The target was a DUF86 domain-containing protein.

Target sequence: MNERIRSILEHILEDAKDIIAFSQAVGTLEELRKNSLVKKGVVMSLLNIGELASKLPSEFTGEHSQVPWRSMVGMRNFAAHGYHIMNLEIVWDTAQTAIPELIDFIEDILKKGN

Starting minibinder sequence: DEELDEAEELLAEEPEDAEELAKLAKKLKKKLKKMKKKMAANGGKASKRSRTTMFRVPFFLLAYEAYLSNQ

Predicted starting complex, target first:
């Protein structure tokens, strides 16, 4: 595996794991809405994941098309002007459902690409 | 899922008239809610098909909502 691609994936994985930790720390969407620090941490981690995904070569993303790379990049690009436009209910759903799948996928790629 | 593929393609075009995209997004939101309900009823575990939906749909919805906020 290309060392640059591995580095990008490792950083995506780190941010994804941070989102899990942050969401577990507040426990519910209602508590997330009340906690400005955690809210900012989750949203900025999501946006950074999207930015990192944009740096992946199209050959790599084409080989792994089950991951929604385009939506992840689009999320970052459309939200570039601020975290407060993110719908927190969808942010919460993303943290609870999509982020665990992303972690599993990235860990599998990194394991096989050694 | 053809509906999600279509929605992602439409969003990538950054359409001025988002009426069709909004219809697809509404359907996808309902699908996500249904899959979350099934996961909760199944002890927190999702079927393989539901996992694909719960992986892709939330990222699409985040991008879609951010796109609408820029209009």
């Amino acid at each position: 595996m290309n060392e640059r691609i591995r580095s990008i994936l490792e950083h995506i994985l780190e941010d994804a794991k941070d989102i899990i930790a942050f969401s577990q720390a507040v426990g519910t969407l209602e508590e997330l809405r009340k906690n400005s620090l955690v809210k900012k941490g989750v949203v900025m981690s999501l946006l950074n994941i999207g930015e990192l995904a944009s740096k992946l070569p199209s050959e790599f993303t084409g080989e792994h098309s089950q991951v929604p790379w385009r939506s992840m990049v689009g999320m970052r690009n459309f939200a570039a002007h601020g975290y407060h436009i993110m719908n927190l209910e969808i942010v919460w759903d993303t943290a609870q459902t999509a982020i665990p799948e992303l972690i599993d996928f990235i860990e599998d790629i990194l394991k096989k690409g050694n | 899922d053809e509906e999600l593929d279509e929605a992602e393609e439409l969003l990538a075009e950054e359409p001025e008239d988002a009426e069709e995209l909004a219809k697809l997004a509404k359907k996808l939101k309902k699908k996500l809610k249904k899959m979350k309900k099934k996961m909760a009823a199944n002890g927190g575990k999702a079927s393989k098909r539901s996992r694909t939906t719960m992986f892709r749909v939330p990222f699409f919805l985040l991008a879609y909502e951010a796109y609408l906020s820029n209009q």

All structures and binding outcomes described here were computed, not measured.

The first mutant carried the binder replacements p.Glu8Ser + p.Leu62Ile. Glu8, in helix 1, only grazed the target, whereas Leu62, in helix 3, lay against target Met75, Met86, Ile90, Val91 and Thr94. The pair amounted to a predicted downgrade to binding, so the starting design remained the incumbent. Ser8 stayed peripheral and Ile62 kept the same partners, although binder Ala63 lost target Ser71. The contacts offered no clear explanation.

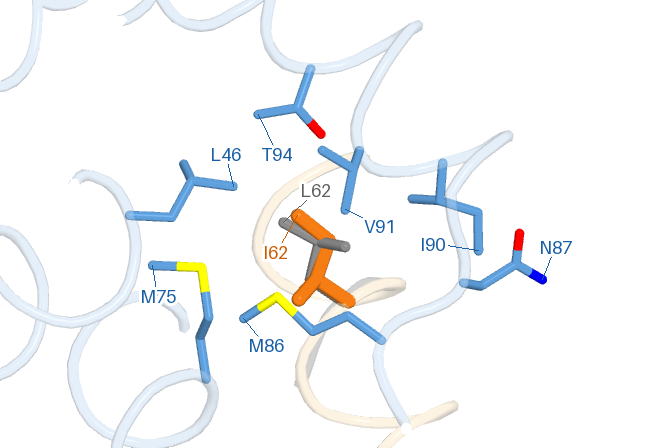
Replacement p.Leu62Ile near target Met75, Met86 and Ile90, with the old side chain gray, the new one orange and target residues blue. These views use one predicted model apiece and draw its polar contacts as dashes; only those that persist from model to model count as bonds in the text.

In p.Glu8Tyr + p.Pro58Ala, the peripheral glutamate changed along with a helix 3 proline that rested on target Thr94 and Ala98. This mutant was predicted to be a worse binder than the incumbent. Tyr8 found no steady partner and Ala58 scarcely reached the proline's neighbors, suggesting that alanine was too small for that site.

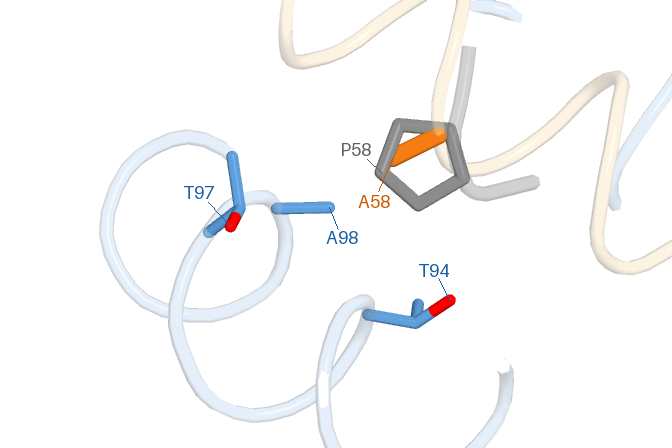
Replacement p.Pro58Ala beside target Thr94, Thr97 and Ala98.

Mutant p.Leu11Ile + p.Ala63Val altered a loop leucine touching target Phe78 and a helix 3 alanine facing target Ser71, Gly74 and Met75. By the model's reckoning, it was a far weaker binder than the incumbent. Ile11 lost steady contact, and both Val63 and binder Leu62 lost target Met75. A branched side chain may have crowded the close approach to target Gly74.

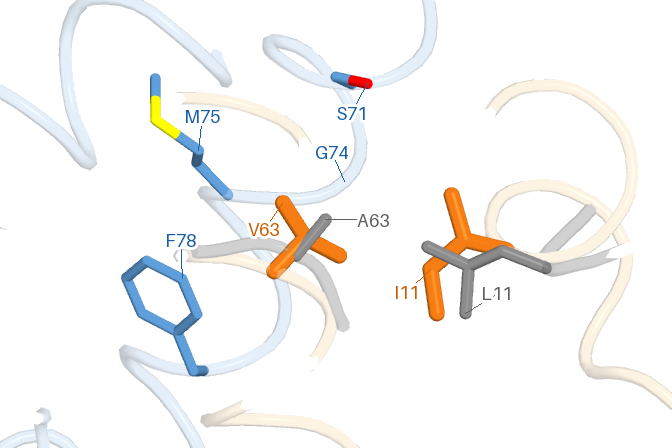
Replacements p.Leu11Ile + p.Ala63Val with target Ser71, Gly74, Met75 and Phe78.

Next, p.Leu62Glu + p.Glu65Lys changed the leucine in the target's methionine-lined patch and a helix 3 glutamate lying on target Asn87 and Ile90. For predicted binding, the pair was very harmful. The binder could not be placed reliably, leaving no contacts to interpret. Burying a carboxylate among nonpolar side chains was a plausible cause.

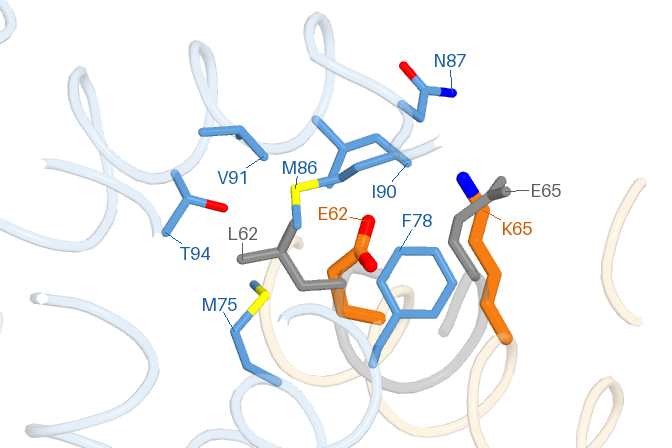
Replacements p.Leu62Glu + p.Glu65Lys near target Met75, Met86, Asn87 and Ile90.

In p.Leu32Phe + p.Pro58Leu, the original helix 2 leucine only brushed target Asp93, while the proline contacted target Thr94 and Ala98. The combination represented a predicted upgrade to binding and became the incumbent. Phe32 settled against target Asp93, and Leu58 reached target Asp93, Thr97 and Ala98. The larger side chains probably filled space along this target helix, although neither could be credited alone.

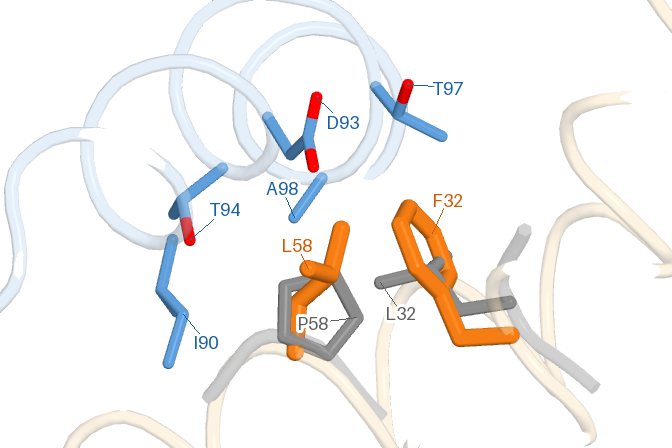
Replacements p.Leu32Phe + p.Pro58Leu facing target Asp93, Thr94, Thr97 and Ala98.

Mutant p.Phe55Trp + p.Ala66Ser changed two helix 3 residues: Phe55 touched target Val67, Pro68, Ala98, Glu101 and Leu102, and Ala66 touched target Phe78 and Ala79. It was modelled as a far worse binder than the incumbent. Trp55 added target Phe105, while Ser66 lost Ala79. The indole may have been too bulky, or the hydroxyl poorly suited to a snug nonpolar site.

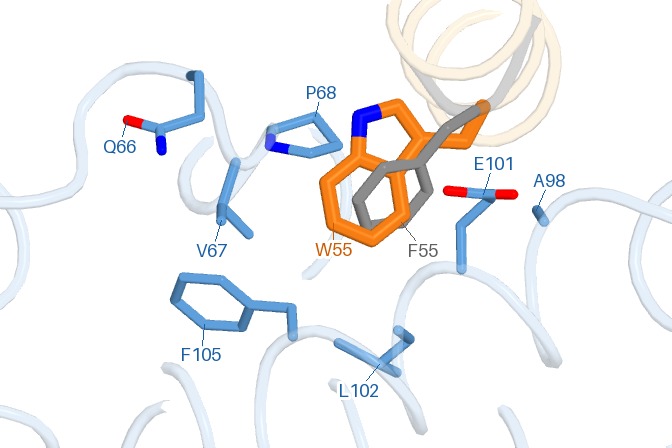
Replacement p.Phe55Trp among target Pro68, Glu101, Leu102 and Phe105.

With p.Arg51Leu + p.Ala66Val, a helix 3 arginine salt-bridged to target Glu101 was exchanged, as was the alanine on target Phe78 and Ala79. The model judged this a much weaker binder than the incumbent. Leu51 still touched Glu101 but could not pair with its charge, and Val66 traded target Ala79 for Asn77. Both the lost salt bridge and extra bulk at binder position 66 may have contributed.

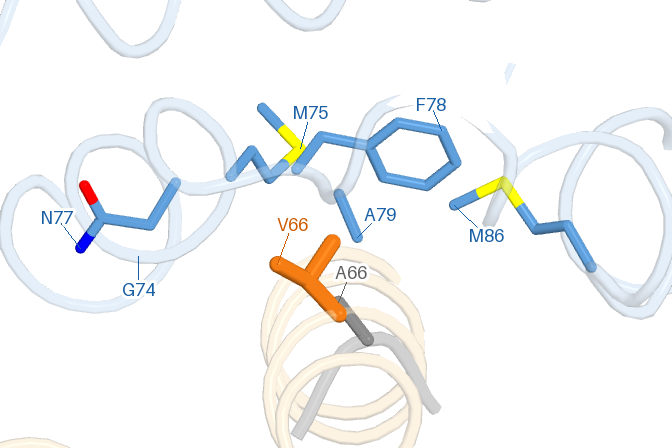
Replacement p.Ala66Val beside target Asn77, Phe78 and Ala79.

In p.Phe59Leu + p.Phe60Arg, both in helix 3, Phe59 had lain among target Leu46, Pro68, Met72, Met75, Thr94 and Ala98, while Phe60 skimmed target Ser71. The effect on computed binding was severely harmful. Leu59 retained only Pro68, Met72 and Ala98. Arg60 hydrogen-bonded to Ser71, which apparently could not offset an underfilled hydrophobic pocket.

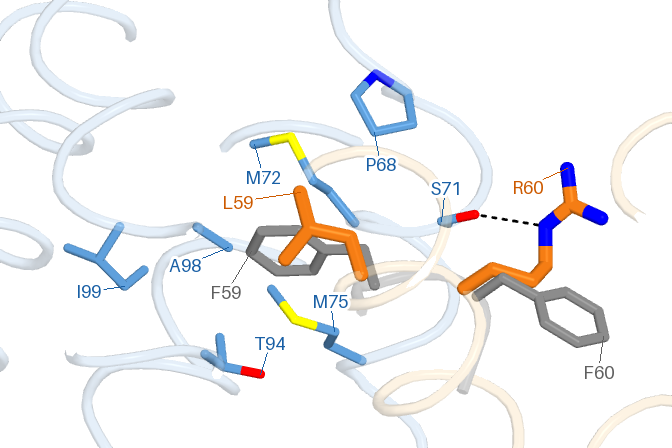
Replacements p.Phe59Leu + p.Phe60Arg with target Pro68, Ser71, Met72 and Met75.

Mutant p.Lys36Pro + p.Leu58Met replaced a helix 2 lysine salt-bridged to target Asp93 and the leucine on target Asp93, Thr97 and Ala98. It was a large predicted downgrade from the incumbent. Pro36 made no lasting contact, and Met58 exchanged target Thr97 for Thr94. Loss of the charge pair and distortion of the helix by proline were likely contributors.

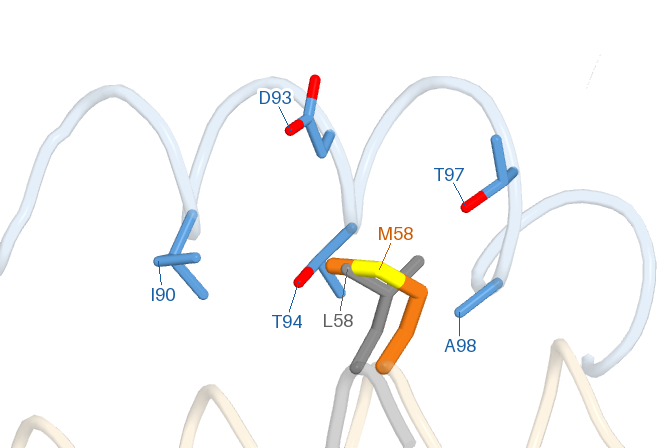
Replacement p.Leu58Met near target Asp93, Thr94, Thr97 and Ala98.

The pair p.Phe55Met + p.Glu65Leu altered the ring between target Pro68 and Leu102 and the glutamate on target Asn87 and Ile90. This mutant was predicted to bind about as well as the incumbent, which was retained. Met55 gave up target Val67 for Phe105, Leu65 shifted to target Met86, and binder Lys48 and Thr52 engaged target Glu101. Gains and losses may have cancelled.

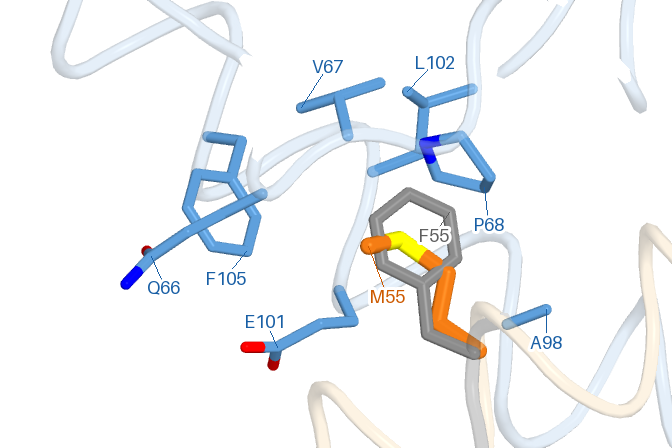
Replacement p.Phe55Met among target Val67, Pro68, Leu102 and Phe105.

In p.Phe32Asn + p.Glu65Ile, the outgoing phenylalanine leaned on target Asp93, and the glutamate on target Asn87 and Ile90. By the model's reckoning, the mutant bound more weakly than the incumbent. Asn32 hydrogen-bonded to Asp93 and Ile65 met target Phe78, Met86 and Ile90, but binder Met54 and Leu58 both left target Thr97. The new contacts perhaps did not repay the lost packing.

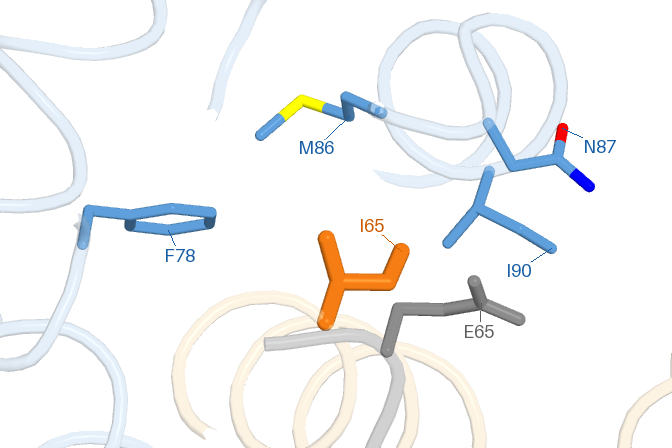
Replacement p.Glu65Ile with target Phe78, Met86, Asn87 and Ile90.

Mutant p.Phe60Met + p.Glu65Pro changed the same glutamate and the ring that skimmed target Ser71. For predicted binding, this was highly detrimental. Met60 remained marginal, and Pro65 touched only target Phe78. Proline, which lacks a backbone amide hydrogen, probably disturbed this stretch of helix 3.

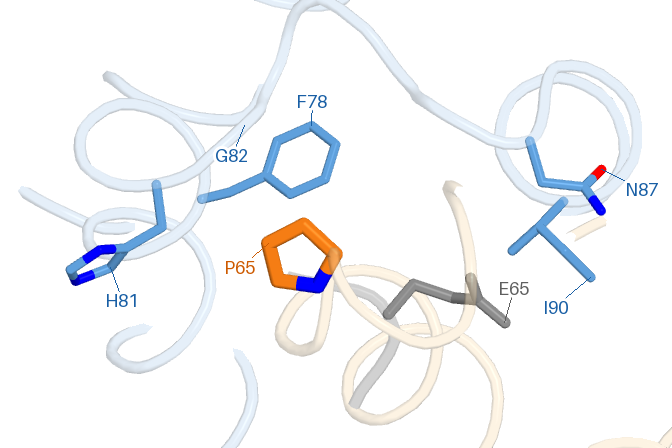
Replacement p.Glu65Pro near target Phe78, Asn87 and Ile90.

In p.Phe55Met + p.Leu58Asn, the ring between target Pro68 and Leu102 was replaced along with the leucine on target Asp93, Thr97 and Ala98. The pair was a predicted upgrade to binding and became the incumbent. Met55 again reached target Phe105. Asn58 hydrogen-bonded to the target's Thr94 side chain and to its backbone at Thr94 and Ala98, while binder Glu8, Glu9 and Leu11 gained backbone hydrogen bonds to target Arg70. Because Met55 had earlier appeared in a neutral pair, the well-satisfied amide of Asn58 was a plausible source of the gain, but no mutant isolated it.

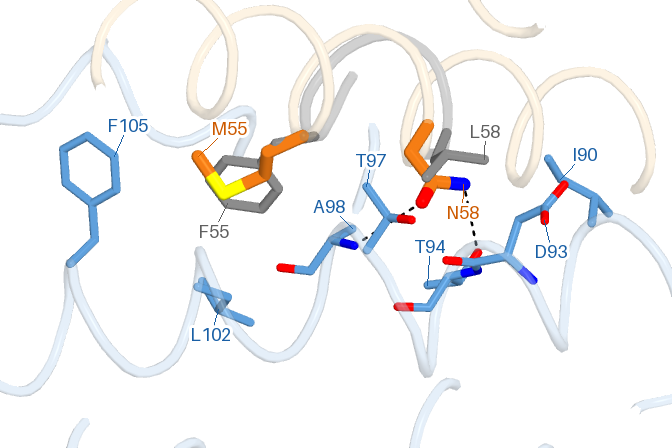
Replacements p.Phe55Met + p.Leu58Asn with target Thr94, Ala98, Leu102 and Phe105.

Mutant p.Arg56Ile + p.Glu65Asn exchanged a helix 3 arginine on target Pro68 and the glutamate on target Asn87 and Ile90. It was computed to be a worse binder than the incumbent. Both positions kept their partners, and Asn65 added a hydrogen bond to the Asn87 backbone. However, the binder's backbone bonds to target Arg70 disappeared, which may have outweighed that addition.

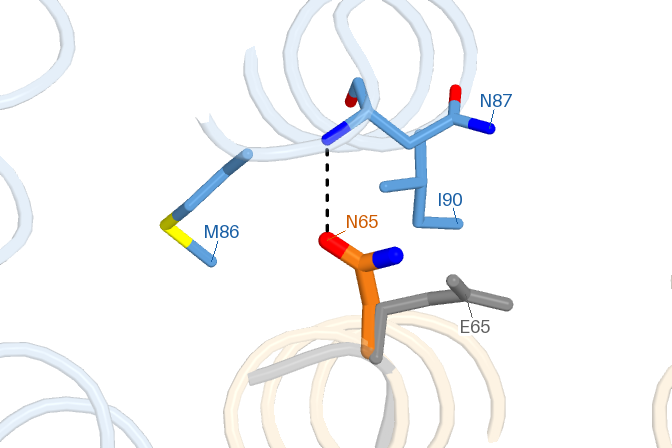
Replacement p.Glu65Asn beside target Met86, Asn87 and Ile90.

In p.Glu13Gln + p.Phe59Asp, the loop glutamate had hardly reached target Phe78, whereas the phenylalanine contacted target Pro68, Met72, Thr94 and Ala98. The model rated the mutant a far weaker binder than the incumbent. Gln13 had no stable partner, Asp59 kept only Pro68, and the bonds to target Arg70 were lost. As with leucine at position 59, the pocket was probably underfilled, now with the added cost of a charge.

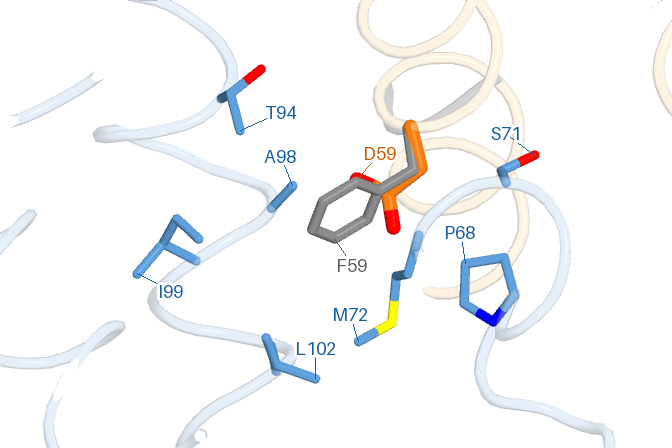
Replacement p.Phe59Asp among target Pro68, Met72, Thr94 and Ala98.

The pair p.Arg56Ala + p.Leu62Arg replaced the arginine on target Pro68 and the leucine surrounded by target Leu46, Met75, Met86, Ile90 and Thr94. It was very harmful to predicted binding. No dependable arrangement of the complex emerged. Together with the earlier glutamate mutant, this suggested that the patch tolerated neither charge, though each mutant carried a second replacement.

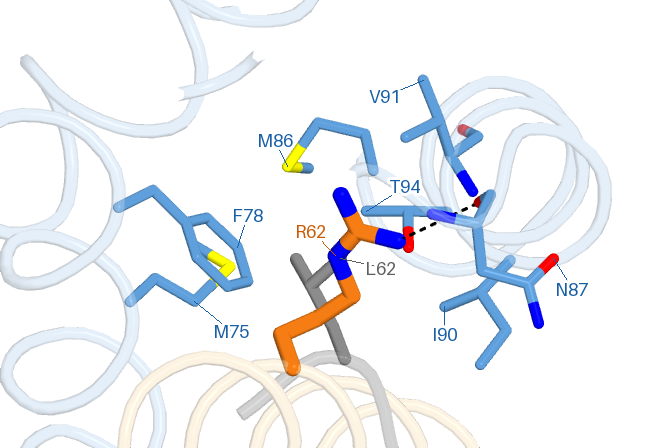
Replacement p.Leu62Arg near target Met75, Met86, Ile90 and Thr94.

Mutant p.Met55Ile + p.Glu65Leu changed the methionine touching target Pro68, Ala98, Glu101, Leu102 and Phe105, and the glutamate on target Asn87 and Ile90. It amounted to a predicted downgrade from the incumbent. Both new side chains kept those partners, so local contacts did not explain the result, although the backbone bonds to target Arg70 again vanished.

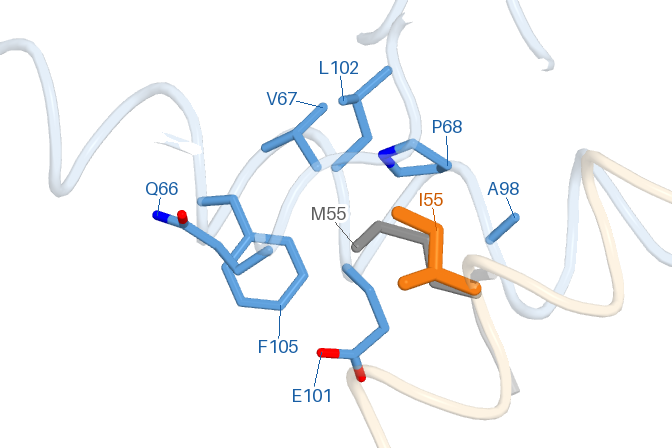
Replacement p.Met55Ile among target Pro68, Ala98, Leu102 and Phe105.

The best design overall carried p.Leu32Phe + p.Phe55Met + p.Pro58Asn relative to the start. It was predicted to bind far better than the starting design, with a confidently modelled interface.

Final sequence: DEELDEAEELLAEEPEDAEELAKLAKKLKKKFKKMKKKMAANGGKASKRSRTTMMRVNFFLLAYEAYLSNQ

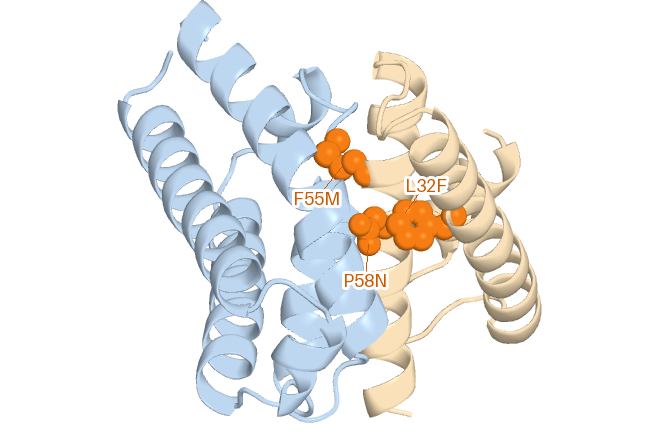
The final complex, with the target pale blue, the binder pale orange and side chains that differ from the start as orange spheres.

Overall, the predictions favored a binder whose helix 3 supplied a hydrophobic core: an aromatic Phe59 against target Pro68, Met72 and Ala98, and Leu62 against target Met75, Met86 and Ile90. Small alanines were preferred at binder positions 63 and 66, close to target Met75 and Phe78. The best combination added a flexible Met55 reaching target Phe105, a hydrogen-bonding Asn58 at target Thr94 and Ala98, and a bulky Phe32 over target Asp93. At the rim, it kept salt bridges from binder Lys36 to target Asp93 and from binder Lys48 and Arg51 to target Glu101, along with binder Glu65 and the backbone bonds to target Arg70. Although replacements were always tested in pairs, the predictions argued against charges in the core, a smaller residue at binder position 59, larger ones at 63 or 66, tryptophan at 55, and proline at 36 or 65.